Changing a minibinder against an ImpA family protein

The starting design is an 80-residue minibinder that lays its second and third helices against a largely helical, hydrophobic surface. That surface belongs to the target, a type VI secretion system ImpA family N-terminal domain-containing protein from Proteus terrae.

Target sequence: MTSYLDSLSIGGDPRVFNQFIAIKEELNKRFHPARPDINWQYIHELCISLFNQNGVDLQTASWFVICRQHQAGLDGLNEGLHLIHNILTQHWQILWPVQTHTRINILSSLSQQLVSGIRGTIFCLFRLIYSLSN

Starting design: FEKEVKEYKKYLEKVQKKAEKDIAKNGKNGKLPISEEEAEKLFDLPDKVIEKFSKSDSKEDAIELIEVLLGFVAFFRMIV

Predicted structure:
Amino acid sequence: MTSYLDSLSIGGDPRVFNQFIAIKEELNKRFHPARPDINWQYIHELCISLFNQNGVDLQTASWFVICRQHQAGLDGLNEGLHLIHNILTQHWQILWPVQTHTRINILSSLSQQLVSGIRGTIFCLFRLIYSLSN
Amino acid sequence: FEKEVKEYKKYLEKVQKKAEKDIAKNGKNGKLPISEEEAEKLFDLPDKVIEKFSKSDSKEDAIELIEVLLGFVAFFRMIV
């Protein structure tokens, strides 16, 4: 699983790539009044395509984590966080975005979304257990 | 930031030991080995860590945040 990602190079600014734009547009569905379903498999494929064409950047890596969480729950999340940990520890000096405060904002936003998703999952399990015991 | 991380790690260690004992004795039986109250506190502490992190400006803090999240995720992977 992570061996494929270990072979990827660090990329530059992804914003000129159609895949980056498409990920943003798909994620923007979260703010649409109709709340249409998000195609997490599509986001996953776009992330992989962008990694192959540009290389790994921190923004796309954070989106990869989110889509893996939605696809494979805690296992996907663990996979994605190891990717993030690797690129921070091994490649910090060459990552896009270049500015540290922007990296902090990306990671802060990612963390908030991950905790929120896990919270929803765990308390859904508490509710399910309660329901089954009636 | 460092204070919030320390507080979180202390609490997670406590809850993890309790959960490990429960699983060792009873196995995974379709119930979670922690109370809803323990879960609430486990999520409240990461919120505080993340809030303080948003004001950070260092590589070291970013790495520590991810390690905190990995420990958090590893715990829930164990009990679910």
């Amino acid at each position: 699983m992570t061996s494929y990602l270990d072979s990827l190079s660090i990329g530059g600014d992804p914003r000129v790539f159609n895949q980056f734009i498409a990920i943003k547009e798909e994620l923007n569905k979260r703010f649409h009044p109709a709340r249409p379903d998000i195609n997490w498999q599509y986001i996953h494929e776009l992330c992989i395509s962008l990694f192959n064409q540009n290389g790994v950047d921190l923004q796309t890596a954070s989106w990869f984590v989110i889509c893996r969480q939605h696809q494979a729950g805690l296992d996907g999340l663990n996979e994605g966080l190891h990717l993030i940990h690797n690129i921070l520890t091994q490649h910090w000096q060459i990552l896009w975005p270049v500015q540290t405060h922007t990296r902090i904002n990306i990671l802060s936003s990612l963390s908030q979304q991950l905790v929120s998703g896990i919270r929803g999952t765990i308390f859904c399990l508490f509710r399910l257990i309660y329901s089954l015991s009636n | 930031f460092e204070k919030e991380v320390k507080e979180y790690k202390k609490y997670l260690e406590k809850v993890q030991k309790k959960a490990e004992k429960d699983i060792a004795k009873n196995g995974k039986n379709g119930k979670l080995p922690i109370s809803e109250e323990e879960a609430e506190k486990l999520f409240d502490l990461p919120d505080k860590v993340i809030e303080k992190f948003s004001k950070s400006d260092s590589k070291e803090d970013a790495i520590e945040l991810i390690e905190v999240l990995l420990g958090f995720v590893a715990f829930f992977r164990m009990i679910v």

The binder's helix 2 runs from target Phe126 to target Ile104, while helix 3 follows the target from Trp92 to Leu74. All structures and effects on binding here are computed, not measured. Each variant makes one change to the incumbent, the best design so far, and is compared with it.

1. Is Glu13→Ala likely to harm binding? Prediction: no, it is likely neutral. This position in binder helix 1 makes no lasting contact with the target as either residue, so removing the charge presumably costs the interface nothing. The starting design remains the incumbent.

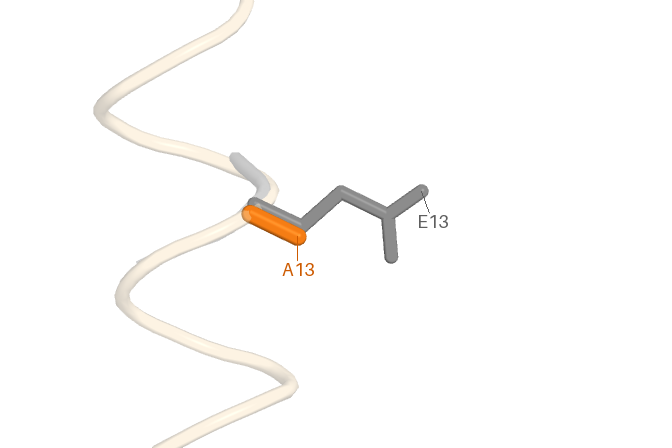
Glu13→Ala, with no target residue near enough to draw; close-ups show the old side chain gray, the new one orange and target residues blue. The close-ups each come from a single predicted structure, whose polar contacts are dashed; some don't hold up in repeat predictions, and the text doesn't count them.

2. Does Ser58→Thr reduce binding? Prediction: no, binding holds. This loop serine only grazes target Thr100 and Ile104, and threonine adds an equally faint touch on target Trp92. One extra methyl group at the rim seems to matter little, and Ser58 stays.

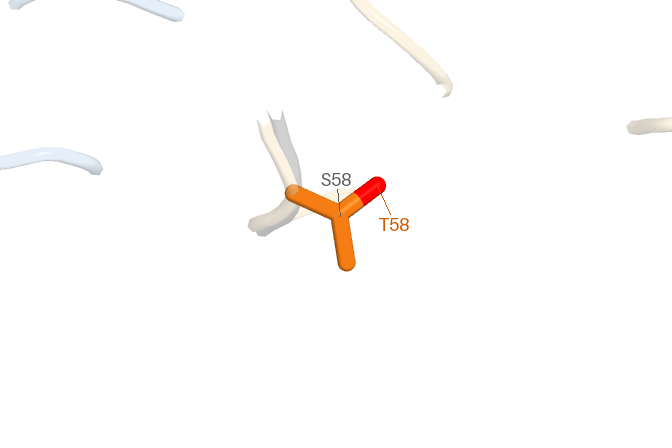
Ser58→Thr, with no target residue near enough to draw.

3. Suppose we introduce Leu32→Glu: what happens to binding? Prediction: it decreases. From a binder loop, leucine rests against target Phe126 and Ile129, whereas glutamate merely brushes them and target Tyr130. A carboxylate is probably a poor partner for this greasy patch, and Leu32 is retained.

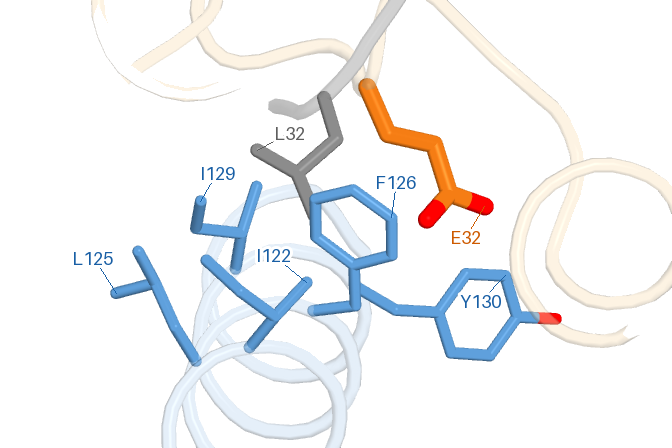
Leu32→Glu beside target Ile122, Leu125, Phe126, Ile129 and Tyr130.

4. Is Phe72→His an upgrade or a downgrade for binding? Prediction: an upgrade. In helix 3, phenylalanine sits against target Ile118, which histidine touches only lightly. Elsewhere, binder Asp44 gains a salt bridge to target Arg119, and binder Val73 reaches target Leu74. The smaller, more polar ring may let the helices settle differently, since its own contact does not explain the gain. This variant becomes the incumbent.

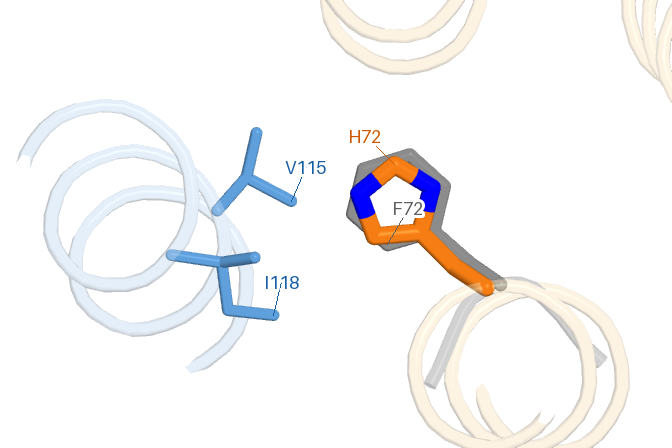
Phe72→His beside target Val115 and Ile118.

5. Does Phe53→Tyr weaken binding? Prediction: yes, it does. Both rings lie against target Ile104, Leu107 and Ser108 from helix 2, so the contacts offer no explanation. Perhaps the added hydroxyl gives up water without finding a hydrogen bond in return. We keep Phe53.

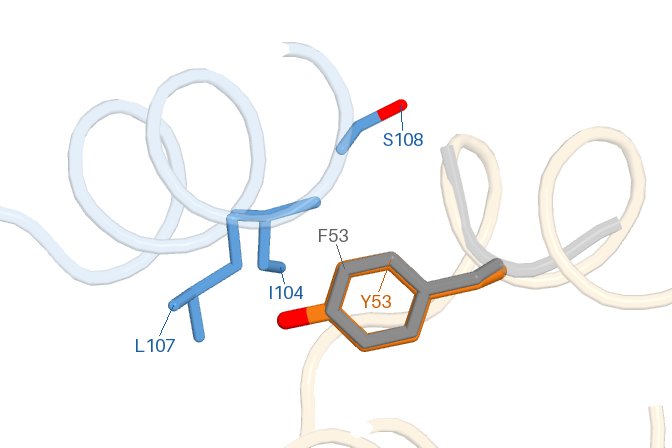
Phe53→Tyr beside target Ile104, Leu107 and Ser108.

6. Should we worry about Val80→Ala? Prediction: yes, binding worsens. The binder's last residue leans on target Leu125, and alanine holds no lasting contact at all. Even at the chain's end, a side chain apparently needs enough reach to cover its hydrophobic partner. Val80 stays.

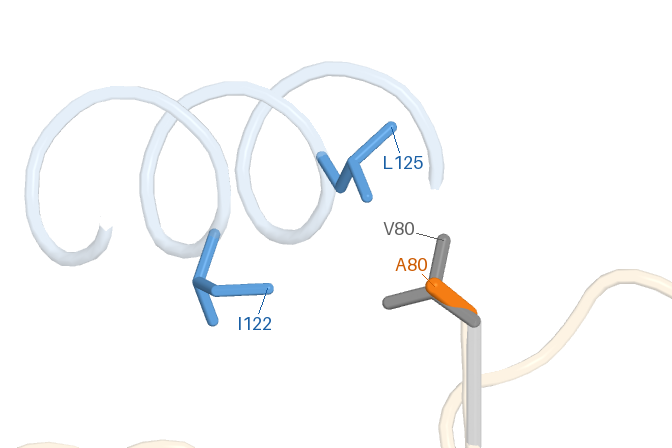
Val80→Ala beside target Ile122 and Leu125.

7. Is Asp44→Asn likely to be harmful to binding? Prediction: no, likely neutral. The uncharged amide in helix 2 gives up the salt bridge to target Arg119 and only skims that residue. This suggests that the bridge contributes little, and is unlikely to account alone for the gain with His72. The incumbent keeps Asp44.

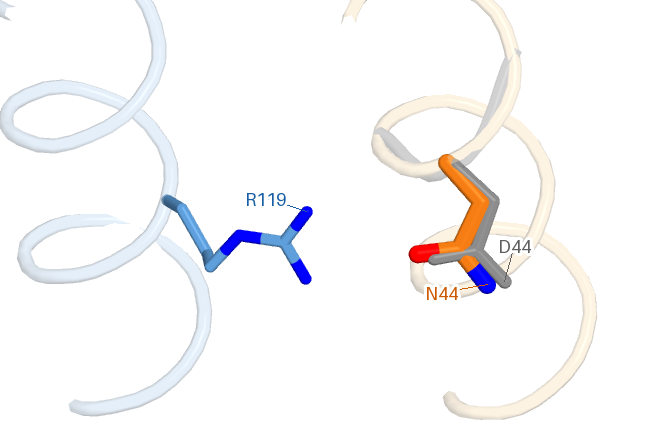
Asp44→Asn beside target Arg119.

8. Does Leu65→Arg reduce binding? Prediction: yes, sharply. Leucine in helix 3 nestles against target Leu107 and Ser111; arginine trades this for a hydrogen bond to that serine. The binder also loses Asp44's bridge to target Arg119 and Val73's contact with target Leu74. A long, charged side chain probably fits badly in this largely nonpolar spot, and the change is discarded.

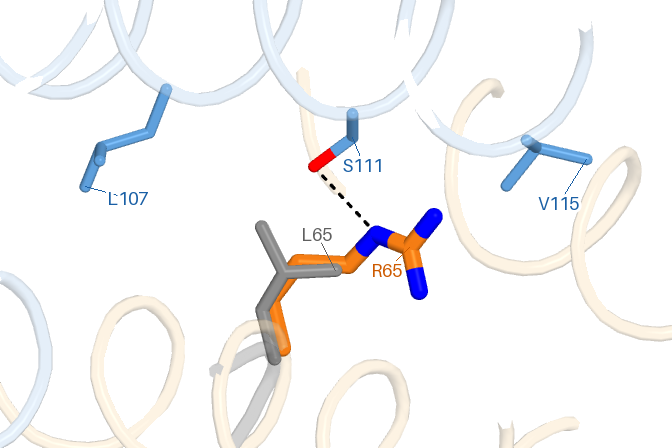
Leu65→Arg beside target Leu107, Ser111 and Val115.

9. What happens to binding with Leu70→Gln? Prediction: it stays put. Glutamine in helix 3 keeps leucine's contacts with target Leu81 and His85 but loses target His82, while binder Ile66 and Val73 close in on target Leu81. A site bordered by histidines may well tolerate an amide. With nothing gained overall, Leu70 remains.

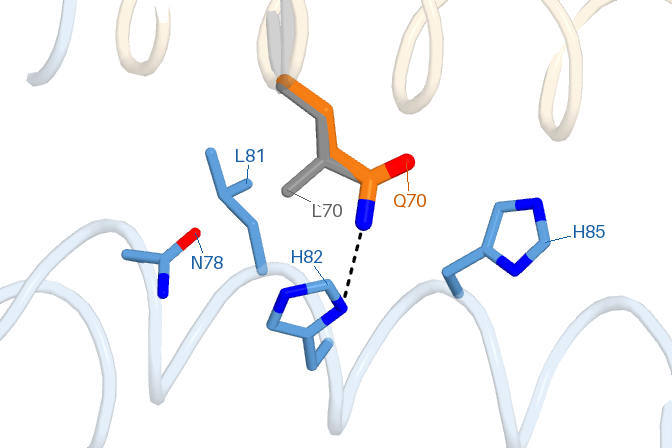
Leu70→Gln beside target Asn78, Leu81, His82 and His85.

10. For binding, is Phe76→Ile an upgrade or a downgrade? Prediction: a downgrade. Isoleucine in helix 3 keeps the ring's partners, target Ile118 and Ile122, and adds target Leu74. Binder Phe43 gains a backbone hydrogen bond to target Arg119 but leaves target Phe123, and binder Val73 leaves target Leu74 and Asn78. The broad ring may support the surrounding packing better, and Phe76 is kept.

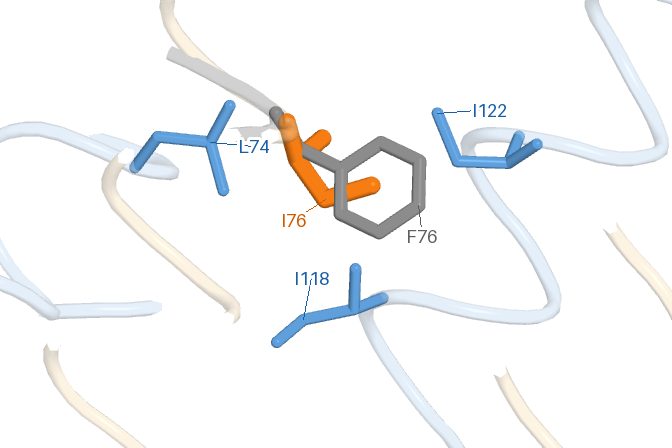
Phe76→Ile beside target Leu74, Ile118 and Ile122.

11. Does Ile50→Leu weaken binding? Prediction: yes. Both isomers meet target Ser111, Gln112 and Val115 from helix 2, but with leucine, binder Asp44 and Val73 lose target Arg119 and Leu74, respectively. The position of the branch may affect how the helix seats. Ile50 stays.

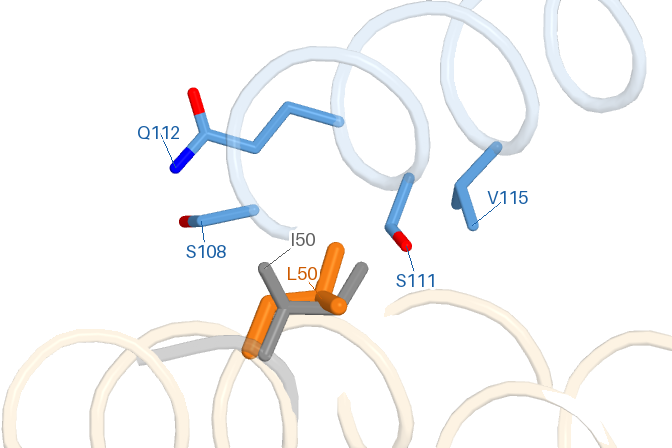
Ile50→Leu beside target Ser108, Ser111, Gln112 and Val115.

12. Is there reason to fear Phe43→Glu? Prediction: yes, binding worsens. From helix 2, phenylalanine spans target Val115, Ile118, Arg119, Ile122 and Phe123. Glutamate retains only Arg119 and Ile122, with a backbone hydrogen bond to the arginine. Binder Pro46 picks up target Val115, while binder Ala39 loses target Phe123. Polar contact seems a poor exchange for hydrophobic coverage, so Phe43 remains.

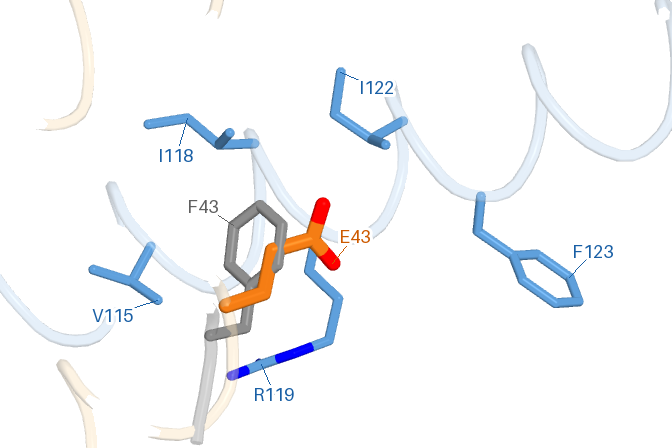
Phe43→Glu beside target Val115, Ile118, Arg119, Ile122 and Phe123.

13. Is Phe43→Tyr likely to harm binding? Prediction: yes, severely. Tyrosine shows the same reduced contacts as glutamate, with the same shifts at binder Pro46 and Ala39. Binder Asp44 and Val73 also part from target Arg119 and Leu74. Aromaticity alone is apparently insufficient: the pocket seems to reject a polar tip, especially on a bulky, rigid ring. Phe43 again stays.

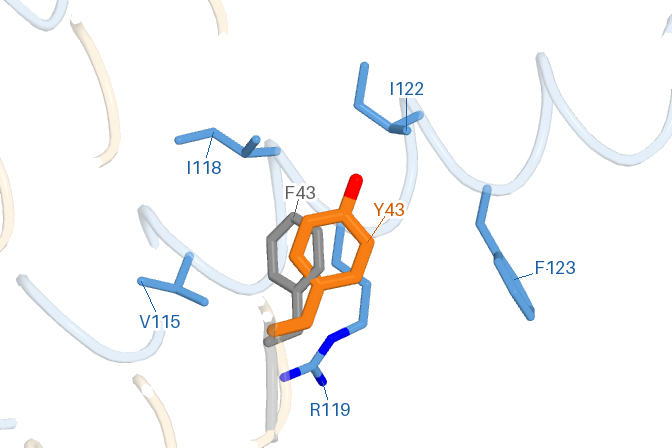
Phe43→Tyr beside target Val115, Ile118, Arg119, Ile122 and Phe123.

14. Does Ile63→Val reduce binding? Prediction: no, it holds. Valine in helix 3 still reaches target Leu88 and Thr89, so isoleucine's extra carbon looks dispensable. Binder Asp44 loses its bridge to target Arg119, once more without evident cost. The incumbent keeps Ile63.

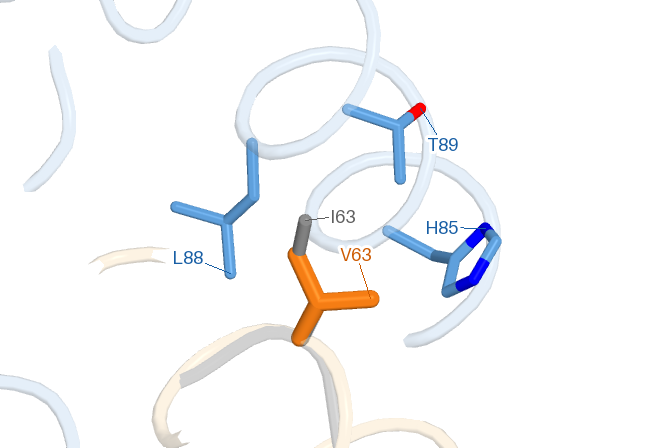
Ile63→Val beside target His85, Leu88 and Thr89.

15. If we introduce Phe76→Leu, what happens to binding? Prediction: it decreases. Leucine keeps target Ile122 and gains target Leu74 but lets go of target Ile118. Binder Phe43 again forms a backbone hydrogen bond to target Arg119. Both aliphatic replacements fall short, suggesting that the ring's size and shape matter. Phe76 is retained.

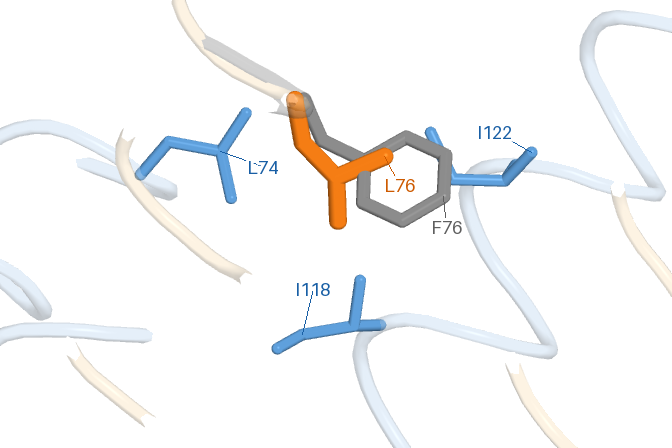
Phe76→Leu beside target Leu74, Ile118 and Ile122.

16. Is Leu65→Ile an upgrade or a downgrade for binding? Prediction: an upgrade. Where leucine presses on target Leu107 and Ser111, isoleucine just grazes the serine, so the contacts do not explain the gain. Taken with the arginine result, it suggests that this site prefers a compact nonpolar side chain. This variant becomes the incumbent.

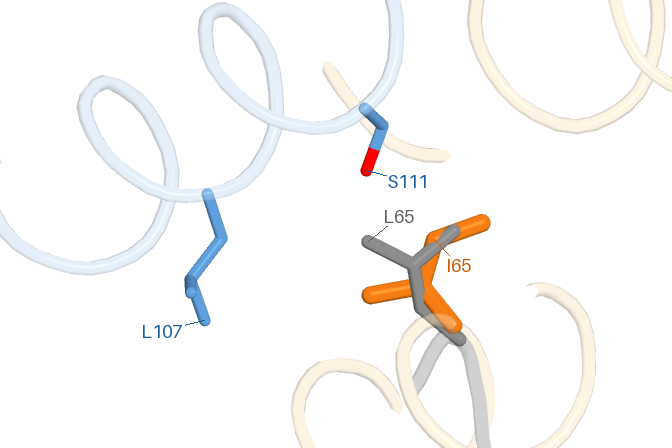
Leu65→Ile beside target Leu107 and Ser111.

17. Should we worry about Ala62→Leu? Prediction: yes, binding worsens greatly. Alanine in helix 3 sits against target Trp92; leucine also reaches target Ile104 and Leu107. Binder Asp47 gains a salt bridge to target Arg119, but binder Glu36, Ala39 and Phe43 lose target Phe126, Phe123 and Val115, respectively. The added bulk probably acts as a wedge that displaces helix 2. Ala62 stays.

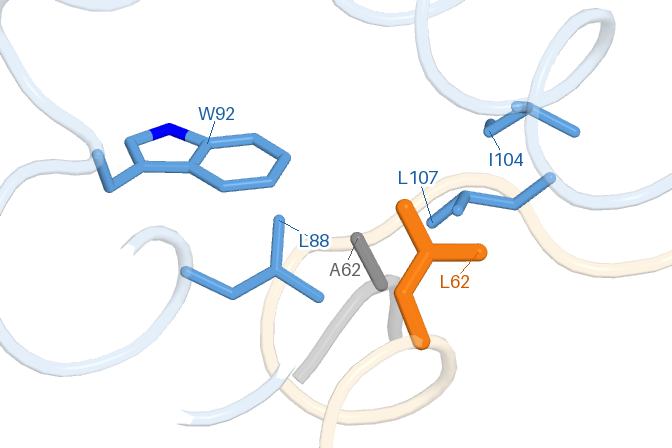
Ala62→Leu beside target Leu88, Trp92, Ile104 and Leu107.

The best design overall carries Phe72→His and Leu65→Ile. It is predicted to bind far better than the starting design, and its interface is modelled with confidence. There, His72 does rest against target Ile118, while Ile65 makes no firm target contact.

Final design: FEKEVKEYKKYLEKVQKKAEKDIAKNGKNGKLPISEEEAEKLFDLPDKVIEKFSKSDSKEDAIEIIEVLLGHVAFFRMIV

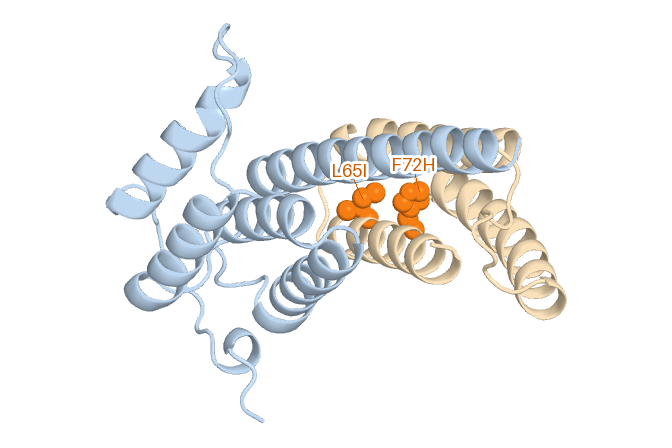
The final complex, with the target pale blue, the binder pale orange and side chains that differ from the start as orange spheres.

What does this target want from a binder? The predictions favor well-fitted hydrophobic side chains: phenylalanine at binder positions 43 and 76 around target Ile118 and Ile122, phenylalanine at 53 against target Ile104 and Leu107, and isoleucine at 50 beside target Val115. At the edge, they favor binder Leu32 and Val80 covering target Phe126, Ile129 and Leu125.

They also favor restraint in helix 3, with alanine at 62, isoleucine at 65 and histidine at 72. Binder positions 13, 44, 58, 63 and 70 tolerate the changes tried. The predictions count against charge at 32, 43 or 65, a ring hydroxyl at 43 or 53, smaller side chains at 76 or 80, and extra bulk at 62, even when it brings new contacts.